# A nanobody against an immunity protein 40 domain, mutation by mutation

We start with a 123-residue nanobody that sits with its CDR2 and CDR3 loops against a Bacteroidales immunity protein 40 domain-containing protein. Every structure here is predicted, and every verdict on binding is computed from those structures, not measured.

Target: MEIEKAIKETGINRYYSLKDLYGYENDTFVFPKEEAIKIINFLREDFFPVTGLSLWILNGNDCKVGCAWWHCDEIENENPYSHLKRSCDTAIKYIEDITDDSQKDNFLWEIDFSRMKA

Starting nanobody: QVQLQESGGGLVQAGDSLRLSCAASGRTDSINAMGWFRQAPGKEREFVAASYVVNLYADSVKGRFTISRNNAKNTVYLQMNSLKPEDTAVYYCVAATEQRGGSPKEAGFYDYWGQGTQVTVSS

Numbering is sequential along each chain, with no antibody scheme. CDR2 rests on a hydrophobic patch that includes the target's Leu55, Ile98 and Phe107. CDR3 lies between the target's strand at Trp70 and His71 and its helix bearing Lys93, Tyr94 and Asp97. We compare each mutant with the template, the best design so far.

## S103I

In CDR3, Ser103 packs against the target's Lys93 and Asp97 and hydrogen-bonds to the aspartate. With isoleucine here, predicted affinity falls. No reliable pose emerges, perhaps because a branched hydrocarbon cannot replace a hydroxyl beside two charges.

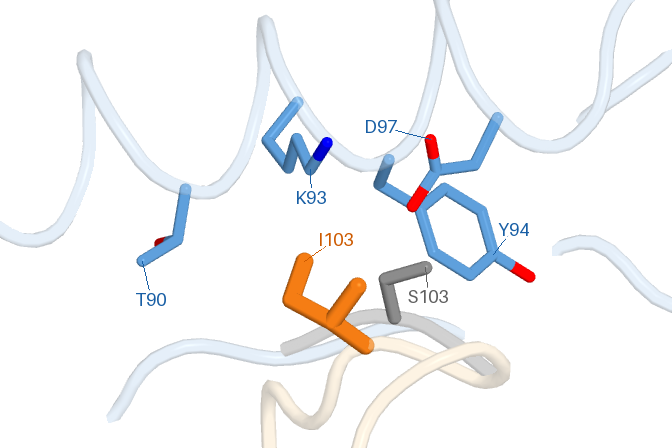
S103I near the target's Lys93 and Asp97, with the old side chain gray, the new one orange and target residues blue. The close-ups each come from a single predicted structure, whose polar contacts are dashed; the text counts only contacts that most of the models share.

## Q99Y

Gln99, also in CDR3, leans on the target's Trp69. Tyrosine gives a lower predicted affinity. The model cannot place this mutant confidently; a rigid ring may fit poorly beside the strand.

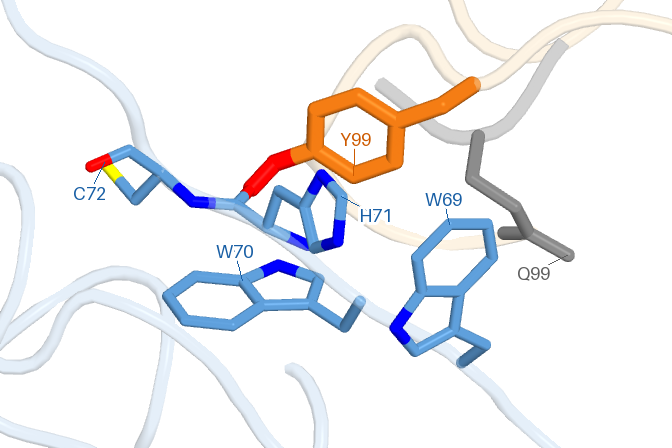
Q99Y beside the target's Trp69 through Cys72.

## L56I+K105N

Leu56 in CDR2 touches the target's Ile98, while Lys105 in CDR3 lies against its Asp97. Predicted affinity drops sharply for the pair, and the pose becomes uncertain. Altered branching or the lost positive charge could be responsible, but we cannot separate them.

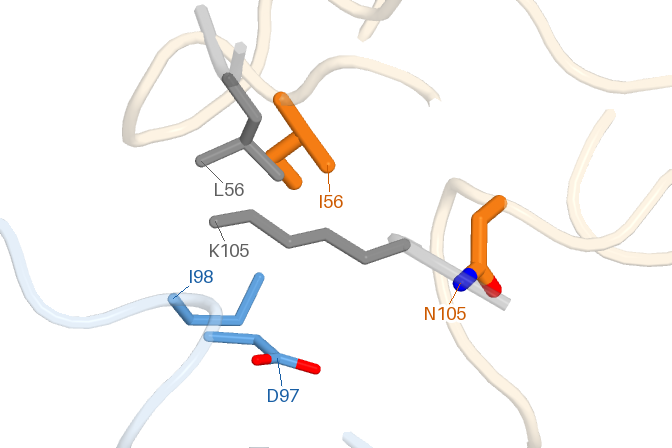
L56I+K105N with the target's Asp97 and Ile98.

## V54L

Val54 in CDR2 packs against the target's Phe107. Leucine adds just one carbon, yet the predicted effect is strongly negative. Without a dependable pose, we can only suspect that this spot needs a shorter side chain.

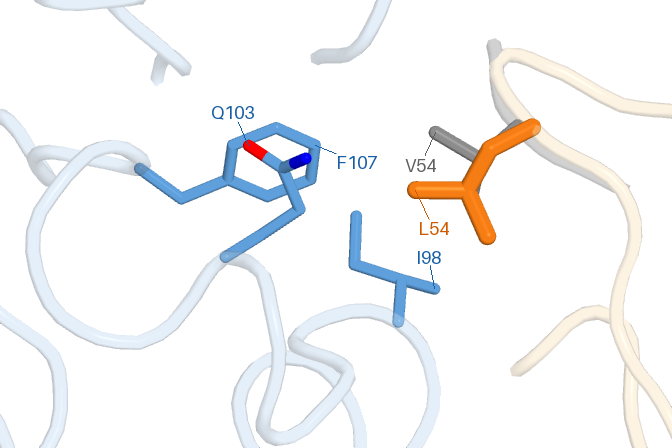
V54L near the target's Ile98, Gln103 and Phe107.

## E106R

Glu106 in CDR3 forms a salt bridge with the target's Lys93. When we reverse its charge, predicted affinity is far lower. No convincing complex results, plausibly because arginine and lysine repel.

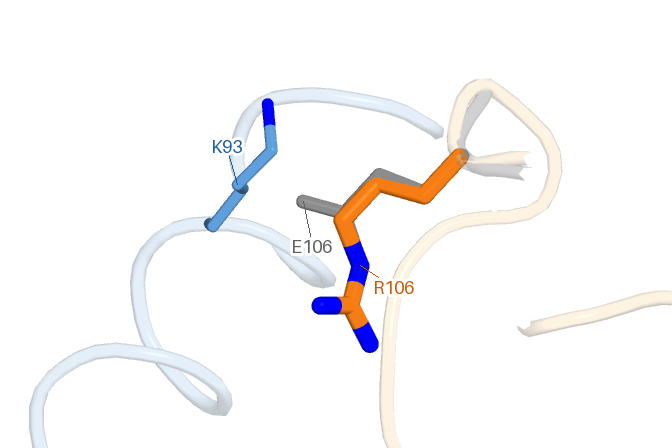
E106R, laid onto the template's pose, beside the target's Lys93.

## G102W+E106W

Two tryptophans now replace Gly102, whose backbone hydrogen-bonds to the target's Trp70, and Glu106, the partner of its Lys93. Predicted affinity decreases steeply. The docking is unresolved; either large ring could crowd the loop, and the salt bridge is no longer possible.

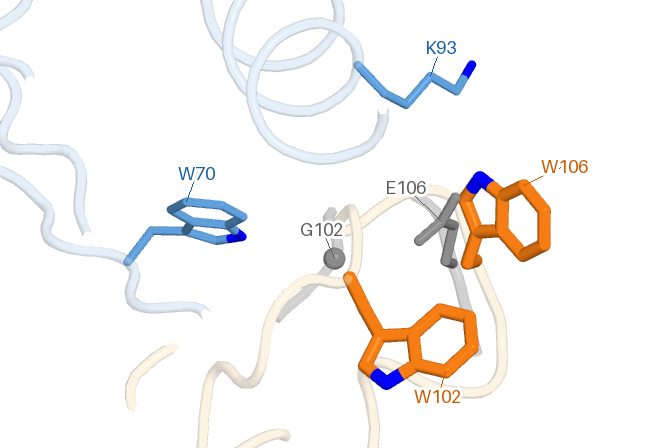
G102W+E106W with the target's Trp70 and Lys93.

## E106P

Here proline takes the place of Glu106 and its link to the target's Lys93. The predicted effect is negative, though milder than with arginine. The pose is again unreliable. Proline removes the attraction without adding repulsion, which might explain the difference.

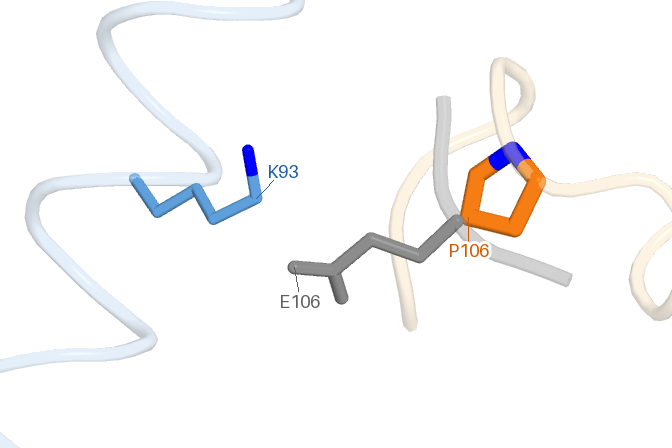
E106P beside the target's Lys93.

## Y52F

Tyr52 in CDR2 packs against the target's Ala68, Tyr94 and Ile98, and hydrogen-bonds to Tyr94. Phenylalanine removes only the hydroxyl, and predicted affinity falls a long way. We get no trustworthy pose. Perhaps the bulky ring is tolerated only with that bond to anchor it.

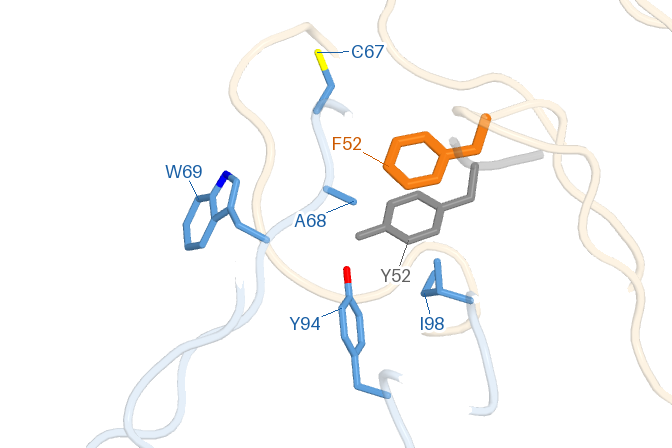
Y52F among the target's Ala68, Tyr94 and Ile98.

## Y52M

Methionine replaces the same tyrosine, swapping a flexible chain for the ring that meets the target's Ala68, Tyr94 and Ile98. Predicted affinity rises, and this becomes the template.

Met52 keeps the contacts with Tyr94 and Ile98. The nanobody's Asn32 now reaches the target's Trp69, and Val54 reaches its Ile98, while Glu106 lets go of Lys93. So neither the hydroxyl nor that salt bridge is indispensable. A slimmer side chain probably lets the loops settle differently.

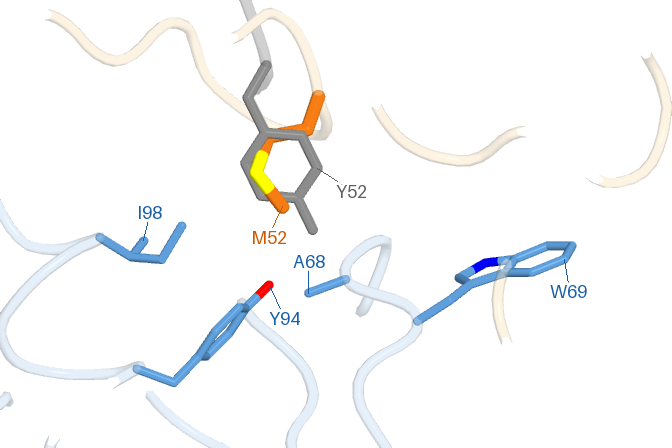
Y52M with the target's Ala68, Trp69, Tyr94 and Ile98.

## P104Y

In this template, Pro104 of CDR3 rests on the target's Tyr94. With tyrosine, predicted affinity is much lower. The placement is doubtful; proline likely offers both a compact surface and a constrained backbone.

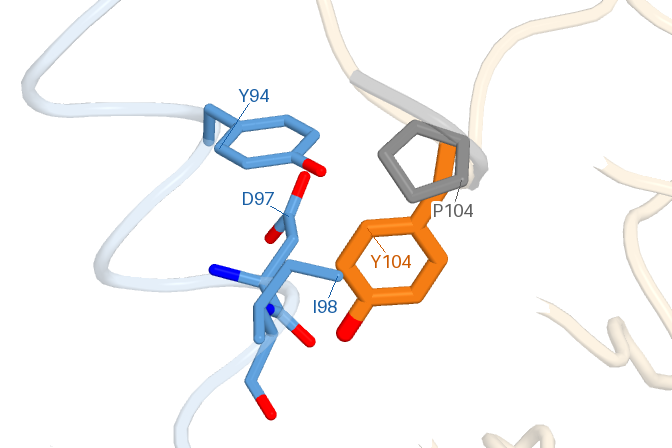
P104Y, laid onto the template's pose, near the target's Tyr94, Asp97 and Ile98.

## E98H+K105S

The nanobody's Glu98 only grazes the target's Trp69 and His71, and Lys105 lies against its Asp97. Together, these CDR3 mutations decrease predicted affinity.

His98 merely brushes His71, Ser105 hydrogen-bonds to Asp97, and Glu106 touches Lys93 again. The new bond may not make up for losing a positive charge near the aspartate, though either mutation could be the cause.

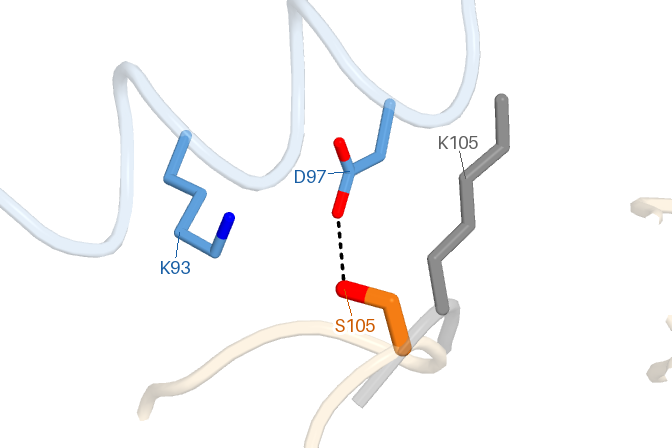
K105S beside the target's Lys93 and Asp97.

## S103T+P104R

Both residues face the target's helix: Ser103 at Lys93 and Asp97, Pro104 at Tyr94. Predicted affinity falls heavily, with no credible pose. Threonine keeps a hydroxyl, but its extra methyl, or the long arginine, may disturb a snug fit.

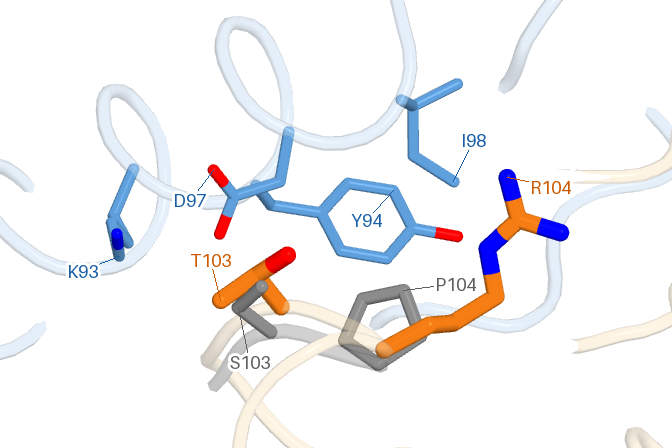
S103T+P104R, laid onto the template's pose, near the target's Lys93, Tyr94 and Asp97.

## Q99R

Gln99 now makes only glancing contact with the target's His71. Arginine has a strongly negative predicted effect. The model settles on no firm pose, and so slight an original contact does not explain the loss.

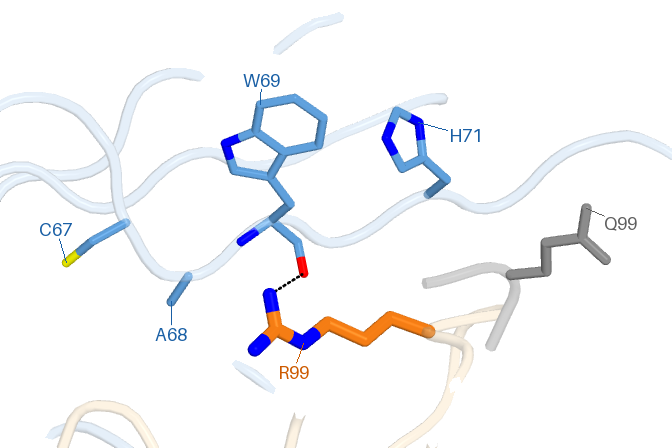
Q99R near the target's Trp69 and His71.

## S103H

We return to Ser103, hydrogen-bonded to the target's Asp97 and touching its Lys93. For histidine, predicted affinity is far lower and the pose uncertain. Histidine can hydrogen-bond too, so size is the likelier problem, as with the other replacements here.

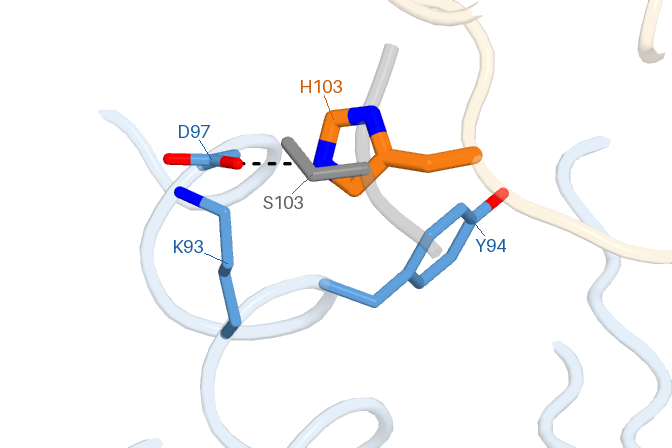
S103H near the target's Lys93, Tyr94 and Asp97.

## R100L

Arg100 in CDR3 scarcely reaches the target's His71. With leucine, predicted affinity increases, and we carry the mutation forward.

Leu100 packs against the target's Asp73, and its backbone hydrogen-bonds to the His71 backbone and to Arg86. Removing a positive charge near that target arginine may let the loop draw close enough to pair with the strand.

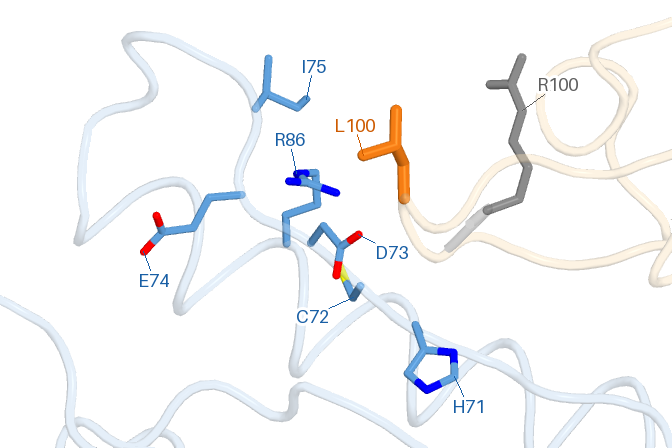
R100L near the target's His71, Asp73 and Arg86, with the old binder laid onto the new pose.

## Q99R beside Leu100

Gln99 has new surroundings: it packs on and hydrogen-bonds to the target's His71, and pairs backbone to backbone with its Asp73. Substituting arginine makes predicted affinity fall sharply.

Arg99 hydrogen-bonds to the backbone of the target's Trp69 instead. Losing the His71 and Asp73 contacts probably accounts for the cost.

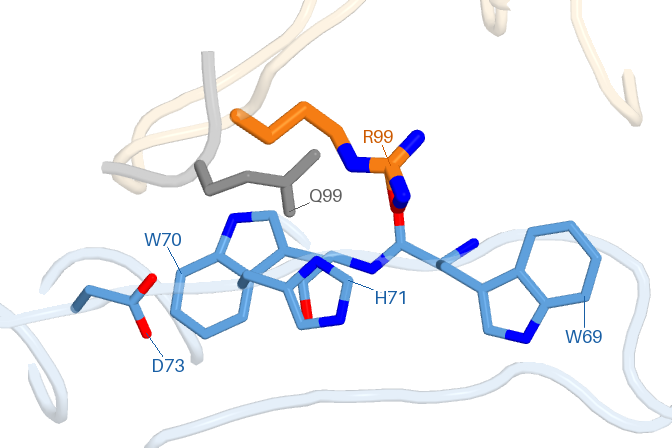
Q99R with the target's Trp69, His71 and Asp73.

## M52V+Q99R

This mutant changes Met52, which touches the target's Tyr94 and Ile98, along with Gln99, which holds its His71 and Asp73. Predicted affinity is higher, giving us a new template.

Arg99 now preserves the glutamine's contacts and adds packing and a salt bridge with Asp73. Val52 touches only Ile98, which the nanobody's Val53 also reaches. Since Q99R alone is unfavorable on the same template, valine is what turns the result around, perhaps by letting the nanobody sit where arginine can meet the aspartate. We have no result for M52V alone.

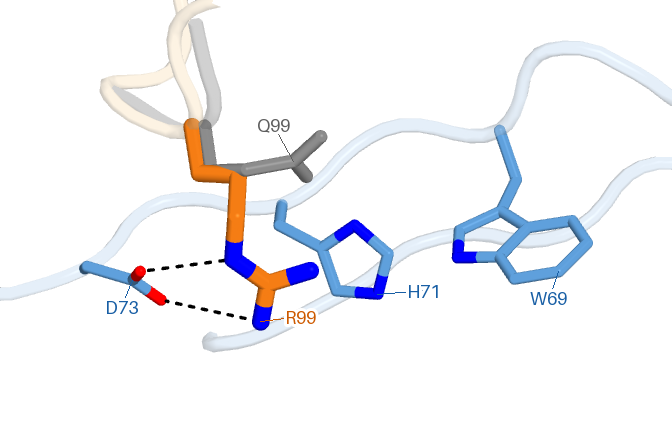
Q99R with the target's Trp69, His71 and Asp73 in the double mutant.

## V53Y+V54L

In CDR2, Val53 packs on the target's Leu55 and Ile98, and Val54 on its Ile98 and Phe107. Enlarging both lowers predicted affinity.

Tyr53 keeps Leu55 and reaches the target's Ile57 and Cys67, while Leu54 keeps Phe107, but both lose Ile98. That loss may outweigh the wider reach. It fits the earlier V54L result, although tyrosine's share is unknown.

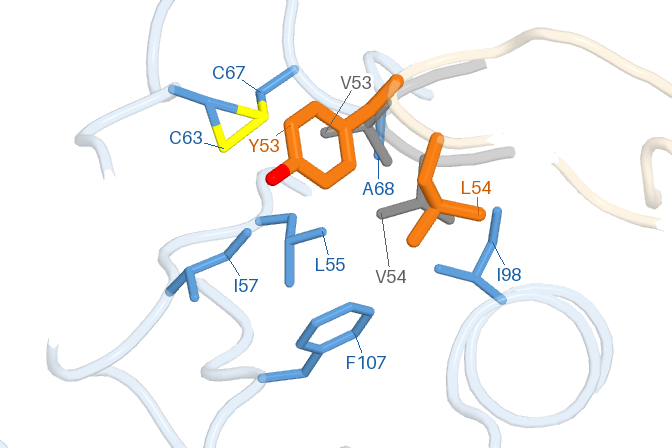
V53Y+V54L near the target's Leu55, Ile57, Ile98 and Phe107.

## What this target wants

The best design is Y52V+Q99R+R100L relative to the start, with much higher predicted affinity and a confidently modelled interface.

Final nanobody: QVQLQESGGGLVQAGDSLRLSCAASGRTDSINAMGWFRQAPGKEREFVAASVVVNLYADSVKGRFTISRNNAKNTVYLQMNSLKPEDTAVYYCVAATERLGGSPKEAGFYDYWGQGTQVTVSS

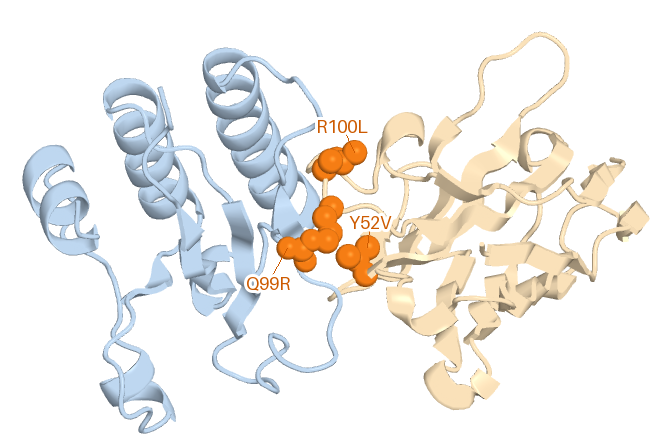
The final complex, with the target pale blue, the binder pale orange and side chains that differ from the start as orange spheres.

In CDR2, the predictions favor compact hydrophobic side chains. Val52, Val53, Val54 and Leu56 gather around the target's Ile98, with Leu55 and Phe107 alongside.

In CDR3, they favor backbone hydrogen bonds from Leu100, Gly101 and Gly102 to the target's Trp70, His71, Arg86 and Thr90. Arg99 adds a salt bridge to its Asp73, but helps only when tested together with Val52 and Leu100. Against the target's helix, they favor keeping the small, polar Ser103 and the positive Lys105 at Asp97, and Pro104 on Tyr94.

They argue against extra bulk at nanobody positions 54, 103 and 104, phenylalanine at 52, and arginine at 106. Above all, a mutation's predicted value depends on the rest of the binder, so judge each one in the template that will carry it.